Target, an ASCH domain-containing protein from Cytophagales: MDKTIKARVISLYQPYATLMVLGEKQNETRSWDTNYRGPVLIHATKSMPRWCLDLCRTEPFRSVLARHGYHSLSNLPMGAILGQVEIMDTMPSEVWLRKTAPHLFGLRNPRDVQEEHFGDYSPGRFAWRTTNPQRFETPYPAKGSQGFWYVNPELIPSYAD

Starting design, a 63-residue minibinder: PPPPDPDDYDPDLPPIDENGVYDPDVPNKYYIIFDDQEEGESDEEYYRRIAAKNGLSPDDLLQ

Structure prediction before any mutation:
């Protein structure tokens, strides 16, 4: 038993947490940047801004969630670790917006349009690109914290290091 | 008004209101709080209780 290994966790409000572990949201946007690259567990908070409830009924949130069987808020786990992703790299939000801007005669990639809906790309913020989303079949109840926080991975049977 | 930045608050507690007071018996102005589901509480019982606590109708959560 390795007692020194900790699993890194970050908390998101719903529906963003579920969208992330489904792989439909591929960037996490934050007001702060990180040098960390690697796996991170995705935790859904016990709280939700009231406007997030309204988002679940608006496009593209409603249709994307419904495609995965999430037809109502009662289907979204709260206060639990839902799965994991891997942080691959980060960039200022303005850089991501520039990289995904339409070409002179082209339309913006629909995936990038959807991705922008799933985050806050205001100036001064950062986009953290993720990959390898894995949604746990059984969410693991947990109390959240701000920023990165850490749990004993032995408590999370579905965790894949 | 724009919603608070979700990065800035304790994810398990509502933000303190502009008066600096949290009252668990009064619906939070900006946040919905999901207490733990109790043993033996059905999903319908749970979401009705959460809706009532937060000043919502059950349809806001179950529909």
């Amino acid at each position: 038993m390795d007692k020194t290994i900790k699993a890194r966790v970050i908390s998101l409000y719903q529906p963003y947490a579920t969208l992330m572990v489904l792989g439909e949201k591929q960037n996490e946007t934050r007001s702060w940047d990180t040098n960390y690259r690697g796996p991170v567990l995705i935790h859904a908070t016990k709280s939700m801004p009231r406007w997030c409830l309204d988002l679940c009924r608006t496009e593209p949130f409603r249709s994307v969630l419904a495609r995965h069987g999430y037809h109502s808020l009662s289907n979204l786990p709260m206060g639990a670790i839902l799965g994991q992703v891997e942080i691959m790299d980060t960039m200022p939000s303005e850089v991501w917006l520039r990289k995904t801007a339409p070409h002179l005669f082209g339309l913006r990639n629909p995936r990038d349009v959807q991705e922008e809906h799933f985050g806050d790309y205001s100036p001064g913020r950062f986009a953290w690109r993720t990959t390898n989303p894995q949604r746990f079949e059984t969410p693991y109840p947990a109390k959240g914290s701000q920023g990165f926080w850490y749990v004993n991975p032995e408590l999370i049977p579905s965790y894949a290091d | 008004p724009p919603p608070p930045d979700p990065d800035d608050y304790d994810p398990d507690l509502p933000p303190i209101d502009e008066n600096g007071v949290y009252d668990p018996d009064v619906p939070n102005k900006y946040y919905i709080i999901f207490d733990d589901q109790e043993e033996g509480e059905s999903d319908e019982e749970y979401y009705r209780r959460i809706a009532a606590k937060n000043g919502l109708s059950p349809d806001d959560l179950l529909q």

The site centers on the target's Lys46 to Arg50, whose backbone pairs with a short binder strand and its flanking loops. Nearby, target Met48, Leu53, Leu73 and Met78 offer hydrophobic surface, while Arg30, Arg57 and Arg125 meet binder aspartates. All structures and binding effects here are computed predictions, not experimental findings. Mutations are always in the binder, and the working design, meaning the best so far, begins as the starting sequence.

Asn28→Ser leaves predicted binding about the same. This loop residue hydrogen-bonds to target Arg50 through backbone before and after, which probably explains why another small polar side chain serves equally well. The working design keeps Asn28.

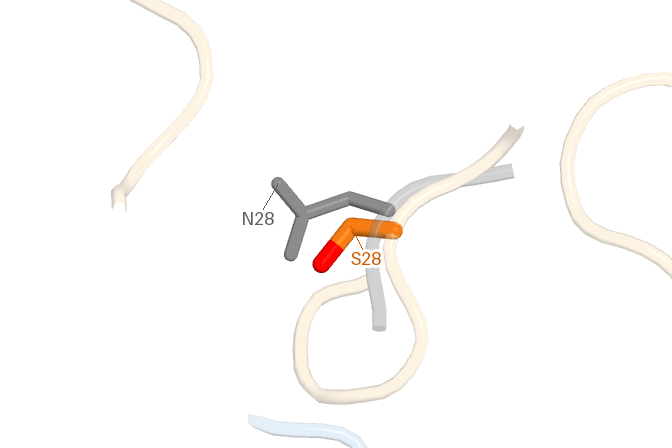
Asn28→Ser, with the old side chain gray and the new one orange; target residues, blue in these close-ups, are too distant to appear here. These views use one predicted model apiece and draw its polar contacts as dashes; some don't hold up in repeat predictions, and the text doesn't count them.

Asp8→Glu + Tyr31→Asn is predicted to bind worse. Originally, Asp8 makes a backbone hydrogen bond to target Gln146, and Tyr31, on the strand, rests against target Tyr13, Met48 and Pro49. The mutant has no reliable placement. Losing the aromatic ring is a plausible cause, but the two mutations can't be separated.

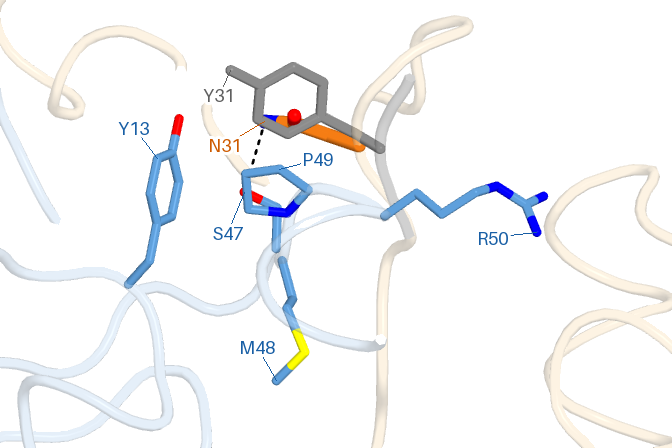
Tyr31→Asn beside target Tyr13, Met48 and Pro49.

Leu62→Arg makes no real difference to the score. Leu62, in the second helix, only grazes target Ser72 and Ser74, and arginine grazes just Ser72, so the position looks peripheral. The salt bridge from binder Asp60 to target Arg57 disappears without a net penalty. Leucine stays.

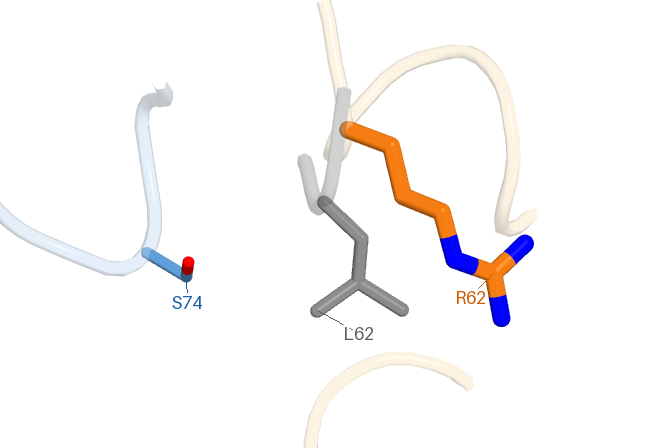
Leu62→Arg near target Ser74.

With Phe34→Tyr, predicted binding is essentially unchanged. Phe34, just past the strand, pairs its backbone with target Lys46 and packs against Lys46, Met48, Leu73 and Met78. Tyrosine keeps the backbone bond and the packing on Lys46 and Met78, apparently enough to serve, but it isn't adopted.

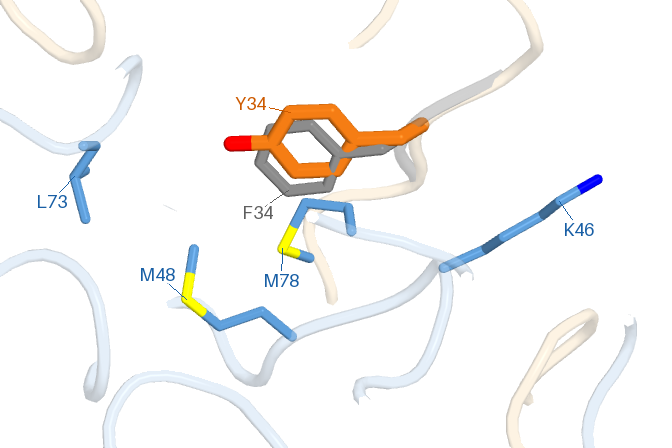
Phe34→Tyr among target Lys46, Met48, Leu73 and Met78.

Ile32→Leu also scores level with the working design. Both side chains lie against target Arg50 and Leu53, and both residues pair backbones with target Met48, which leucine also packs against. This strand position seems to accept either aliphatic shape. Ile32 remains.

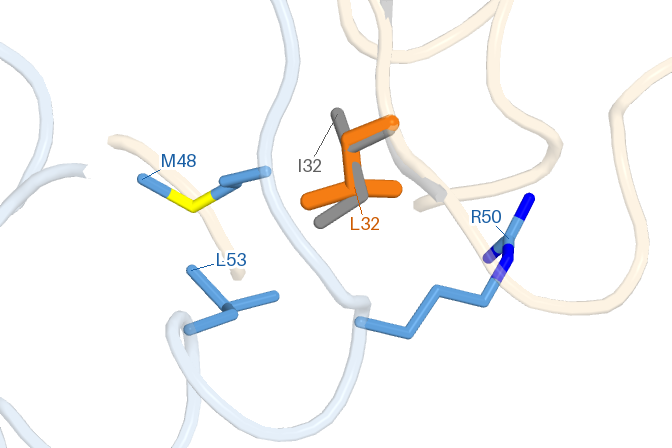
Ile32→Leu with target Met48, Arg50 and Leu53.

Lys29→Gln + Phe34→Ile is predicted to weaken binding sharply. Lys29 only brushes target Arg50, whereas Phe34 covers the hydrophobic patch. No dependable complex emerges for the mutant. I suspect the shorter, branched isoleucine can't replace the ring, though Gln29 may contribute.

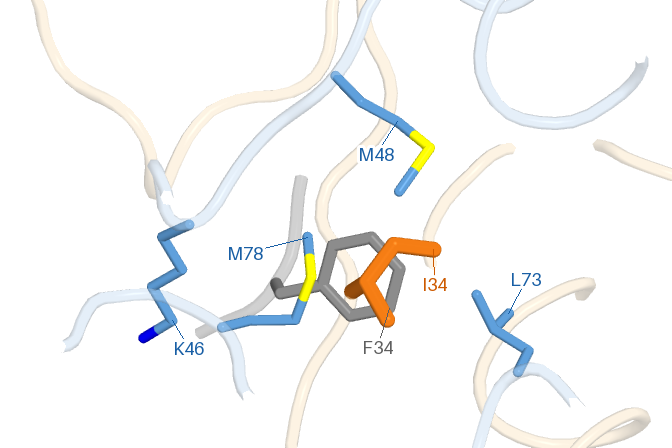
Phe34→Ile facing target Lys46, Met48, Leu73 and Met78.

Tyr31→Val + Leu62→Tyr is inferior by the score, and its position on the target is uncertain. Valine would offer target Tyr13, Met48 and Pro49 much less surface than tyrosine does. Position 62 tolerated arginine, which points suspicion toward position 31, but a bulky ring at 62 could bring its own problems.

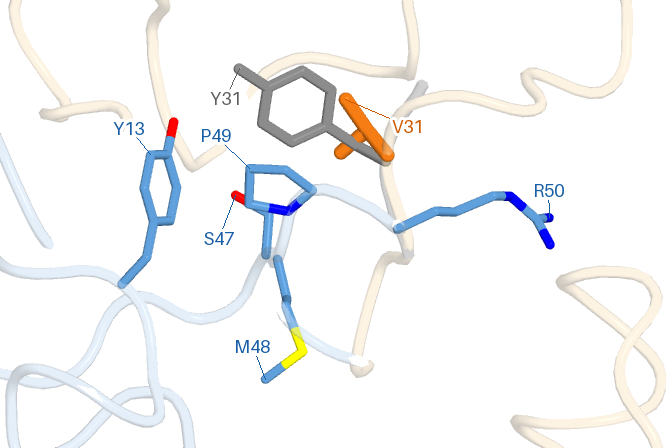
Tyr31→Val next to target Tyr13, Met48 and Pro49.

Ile32→Gln is predicted to bind far worse, with no trustworthy bound arrangement. Here the mutation stands alone. It puts a polar amide where isoleucine meets target Leu53 and Arg50. Since leucine was tolerated, the likely requirement is hydrophobic packing beside the paired backbones.

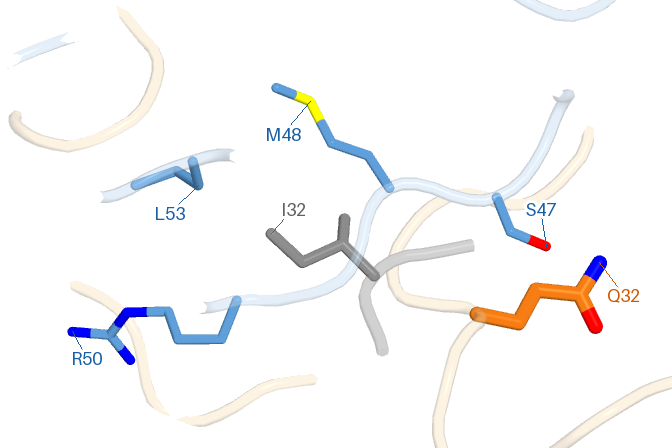
Ile32→Gln near target Met48, Arg50 and Leu53.

For Ile32→Asp + Tyr47→Asp, predicted binding is much weaker, and the model can't place the binder with confidence. Tyr47, in the first helix, had packed against target Ser74 and hydrogen-bonded to its backbone. Both mutations trade packing surface for charge. The result fits a hydrophobic preference at 32, even with target Arg50 nearby, but doesn't isolate it.

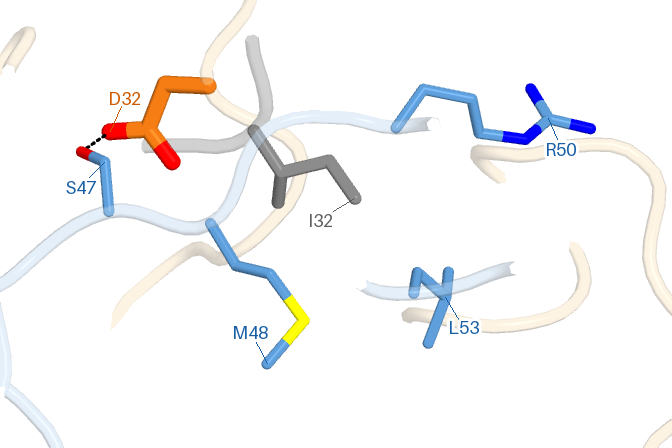
Ile32→Asp near target Met48, Arg50 and Leu53.

Pro11→Gln is neutral by the score. Proline packs against target Thr45, Gly144 and Ser145, with a backbone hydrogen bond to Ser47. Glutamine keeps the Thr45 and Gly144 contacts and bonds to the Ser145 backbone instead, apparently an even trade. The working design is still the starting sequence.

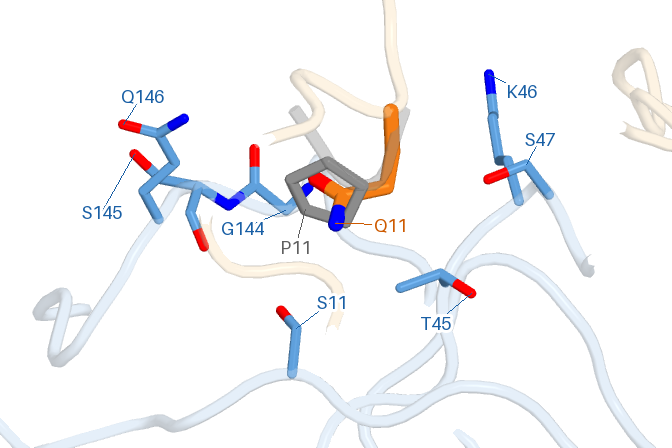
Pro11→Gln among target Thr45, Ser47, Gly144 and Ser145.

Pro3→Ala is predicted to strengthen binding. Proline barely reaches target Trp51, whereas alanine settles against target Tyr16 and Gly119 and forms a backbone-to-backbone hydrogen bond with Gly119. Alanine has the backbone NH that proline lacks and is less constrained, either of which could let the N-terminal loop lie closer. Ala3 joins the working design.

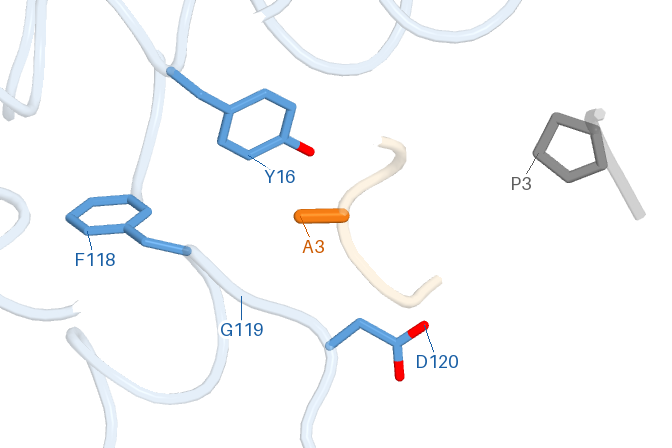
Pro3→Ala, with the old binder laid onto the new pose, beside target Tyr16, Phe118, Gly119 and Asp120.

Ile33→Val + Asp35→Gly is predicted to bind worse than this updated design. Ile33, on the strand, packs against target Ser47, while the shorter valine only skims Ser47 and Lys46. Position 35 has no steady target contact either way. Reduced packing and a looser loop are both possible causes.

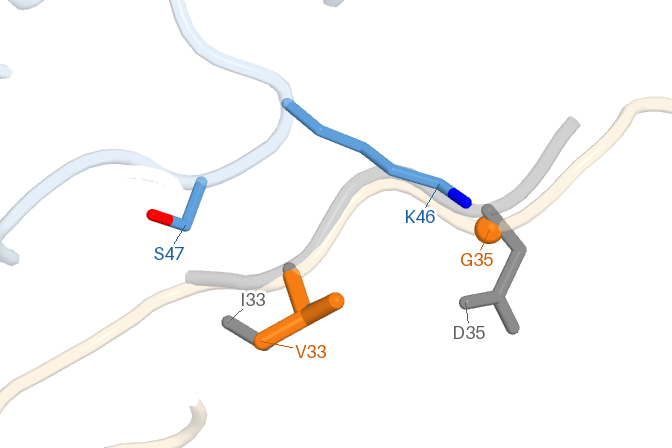
Ile33→Val + Asp35→Gly near target Lys46 and Ser47.

Tyr47→Trp + Asn54→Leu gives weaker predicted binding. In the first helix, tryptophan packs against target Leu73 and Ser74 but lacks tyrosine's hydrogen bond to the Ser74 backbone. Leu54 loses the backbone hydrogen bond that Asn54 made with target Arg50. The added hydrophobic bulk apparently doesn't repay the lost polar contacts, though either mutation could be responsible.

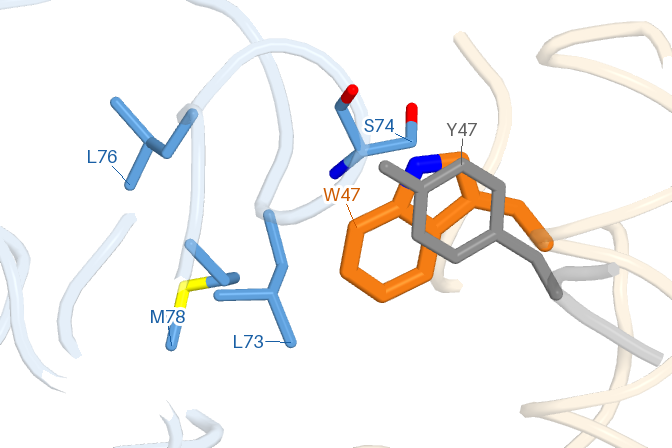
Tyr47→Trp beside target Leu73, Ser74, Leu76 and Met78.

Asp35→Gly on its own is inferior by the score, so the earlier pair needn't have suffered from Val33. Aspartate has no steady target contact and glycine only grazes target Lys46, so local contacts don't explain it. Farther away, binder Ala3 and Tyr9 lose their backbone bonds to target Gly119 and Gln146. Extra flexibility or the lost negative charge may shift the fit.

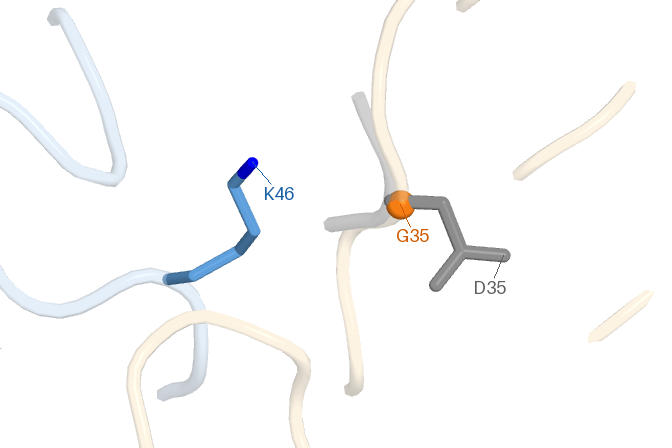
Asp35→Gly near target Lys46.

Pro4→Met + Phe34→Val is predicted to bind much worse and yields no credible placement. Two well-packed residues change together: Pro4 nestles among target Tyr13, Tyr16, Pro49, Trp51 and Cys52, and Phe34 lies against target Lys46, Met48 and Met78. The result echoes the Ile34 mutant, but losing the rigid proline could matter as much.

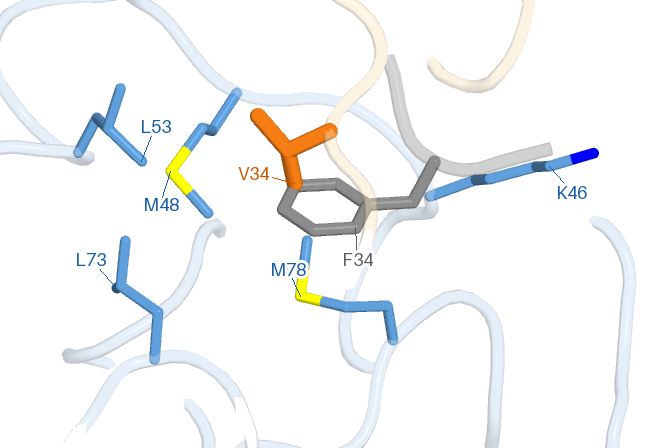
Phe34→Val facing target Lys46, Met48, Leu73 and Met78.

Tyr9→Phe + Leu13→Gln is predicted to bind far better. Tyr9 had a backbone hydrogen bond to target Gln146, while phenylalanine only lightly touches target Tyr13 and Gln146. Binder position 13 makes no steady contact as either residue. Binder Pro14 gains packing against target Ser47, and Phe34 loses its packing on Lys46. These contacts don't explain so large a gain. The loop may adopt a more suitable shape, but neither mutation can be credited alone. Both enter the working design.

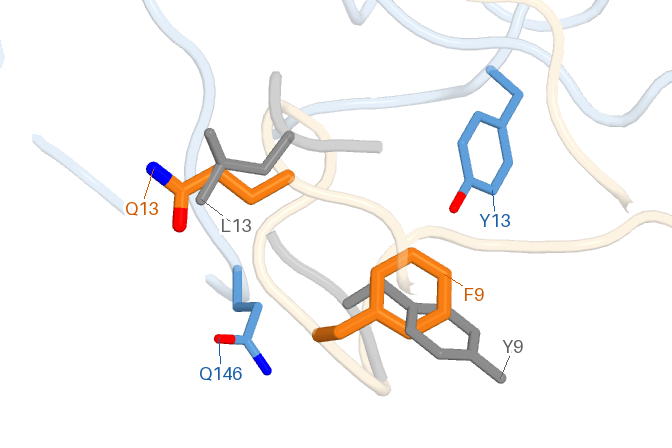
Tyr9→Phe + Leu13→Gln with target Tyr13 and Gln146.

Asp12→Thr makes predicted binding far weaker. Aspartate lies against target Lys46 and hydrogen-bonds to the Gly144 backbone, while threonine holds no steady contact. Neighboring binder Pro11 also loses its hold on target Thr45, Ser47 and Ser145. The carboxylate probably anchors this part of the loop beside the positive lysine, so Asp12 stays.

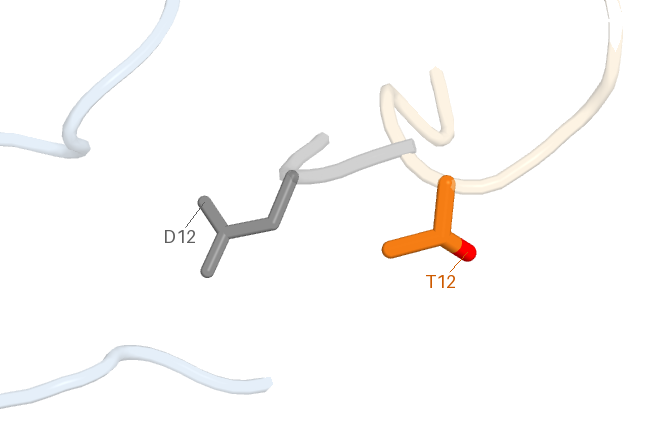
Asp12→Thr, with the old binder laid onto the new pose and no target residue near enough to draw.

Asp8→Ile is far inferior by the score. Aspartate only brushes target Gln146, and isoleucine only brushes target Arg30, so direct contacts explain little. However, binder Ala3 loses target Gly119, and Pro4 loses target Pro49. A branched hydrophobic residue may distort the loop or remove useful charge near the target's arginines. Asp8 is retained.

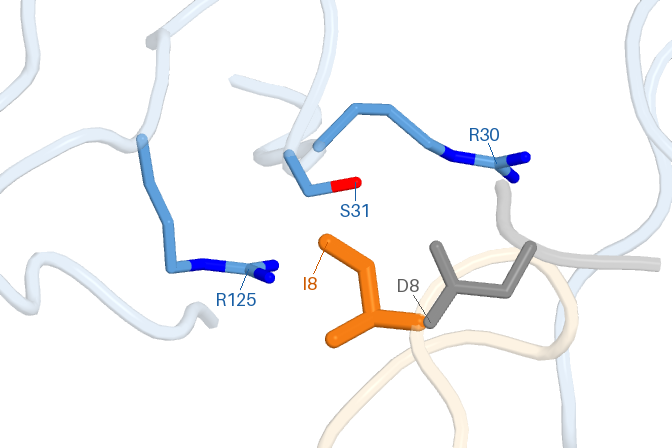
Asp8→Ile, with the old binder laid onto the new pose, near target Arg30, Ser31 and Arg125.

The best design overall carries Pro3→Ala + Tyr9→Phe + Leu13→Gln. It is predicted to bind far better than the start, with a confidently modelled interface.

Final design: PPAPDPDDFDPDQPPIDENGVYDPDVPNKYYIIFDDQEEGESDEEYYRRIAAKNGLSPDDLLQ

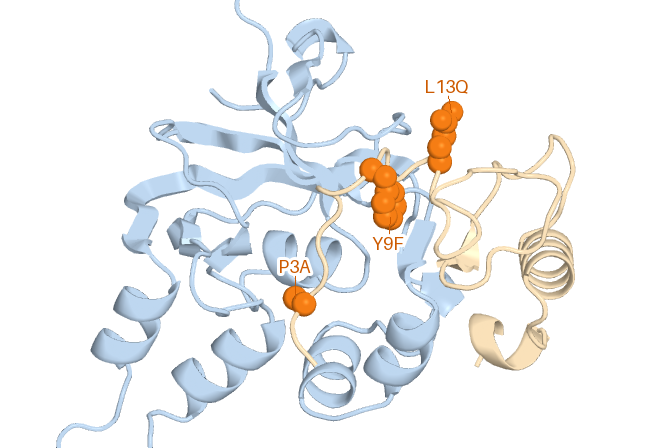
The final complex, with the target pale blue, the binder pale orange and side chains that differ from the start as orange spheres.

For this target, the predictions favor backbone pairing from binder positions 30, 32 and 34 to target Arg50, Met48 and Lys46, supported by hydrophobic side chains. Position 32 suits isoleucine or leucine, and 34 suits phenylalanine or tyrosine. Tyr31, Tyr47 and Asn54 are worth keeping, although they were only changed in pairs.

In the N-terminal loop, the predictions favor alanine at 3 against target Tyr16 and Gly119, a well-packed Pro4 (also only changed in a pair), and Phe9 together with Gln13. Asp12 belongs beside target Lys46 and Gly144, while Asp5 and Asp7 supply salt bridges to target Arg125 and Arg30, though neither was varied. Positions 11, 28 and 62 show some freedom.

The models argue against polar residues at 32 and, less certainly, small branched ones at 31 or 34. They also disfavor threonine at 12, isoleucine at 8 and glycine at 35, the last two showing that an aspartate can matter while hardly touching the target.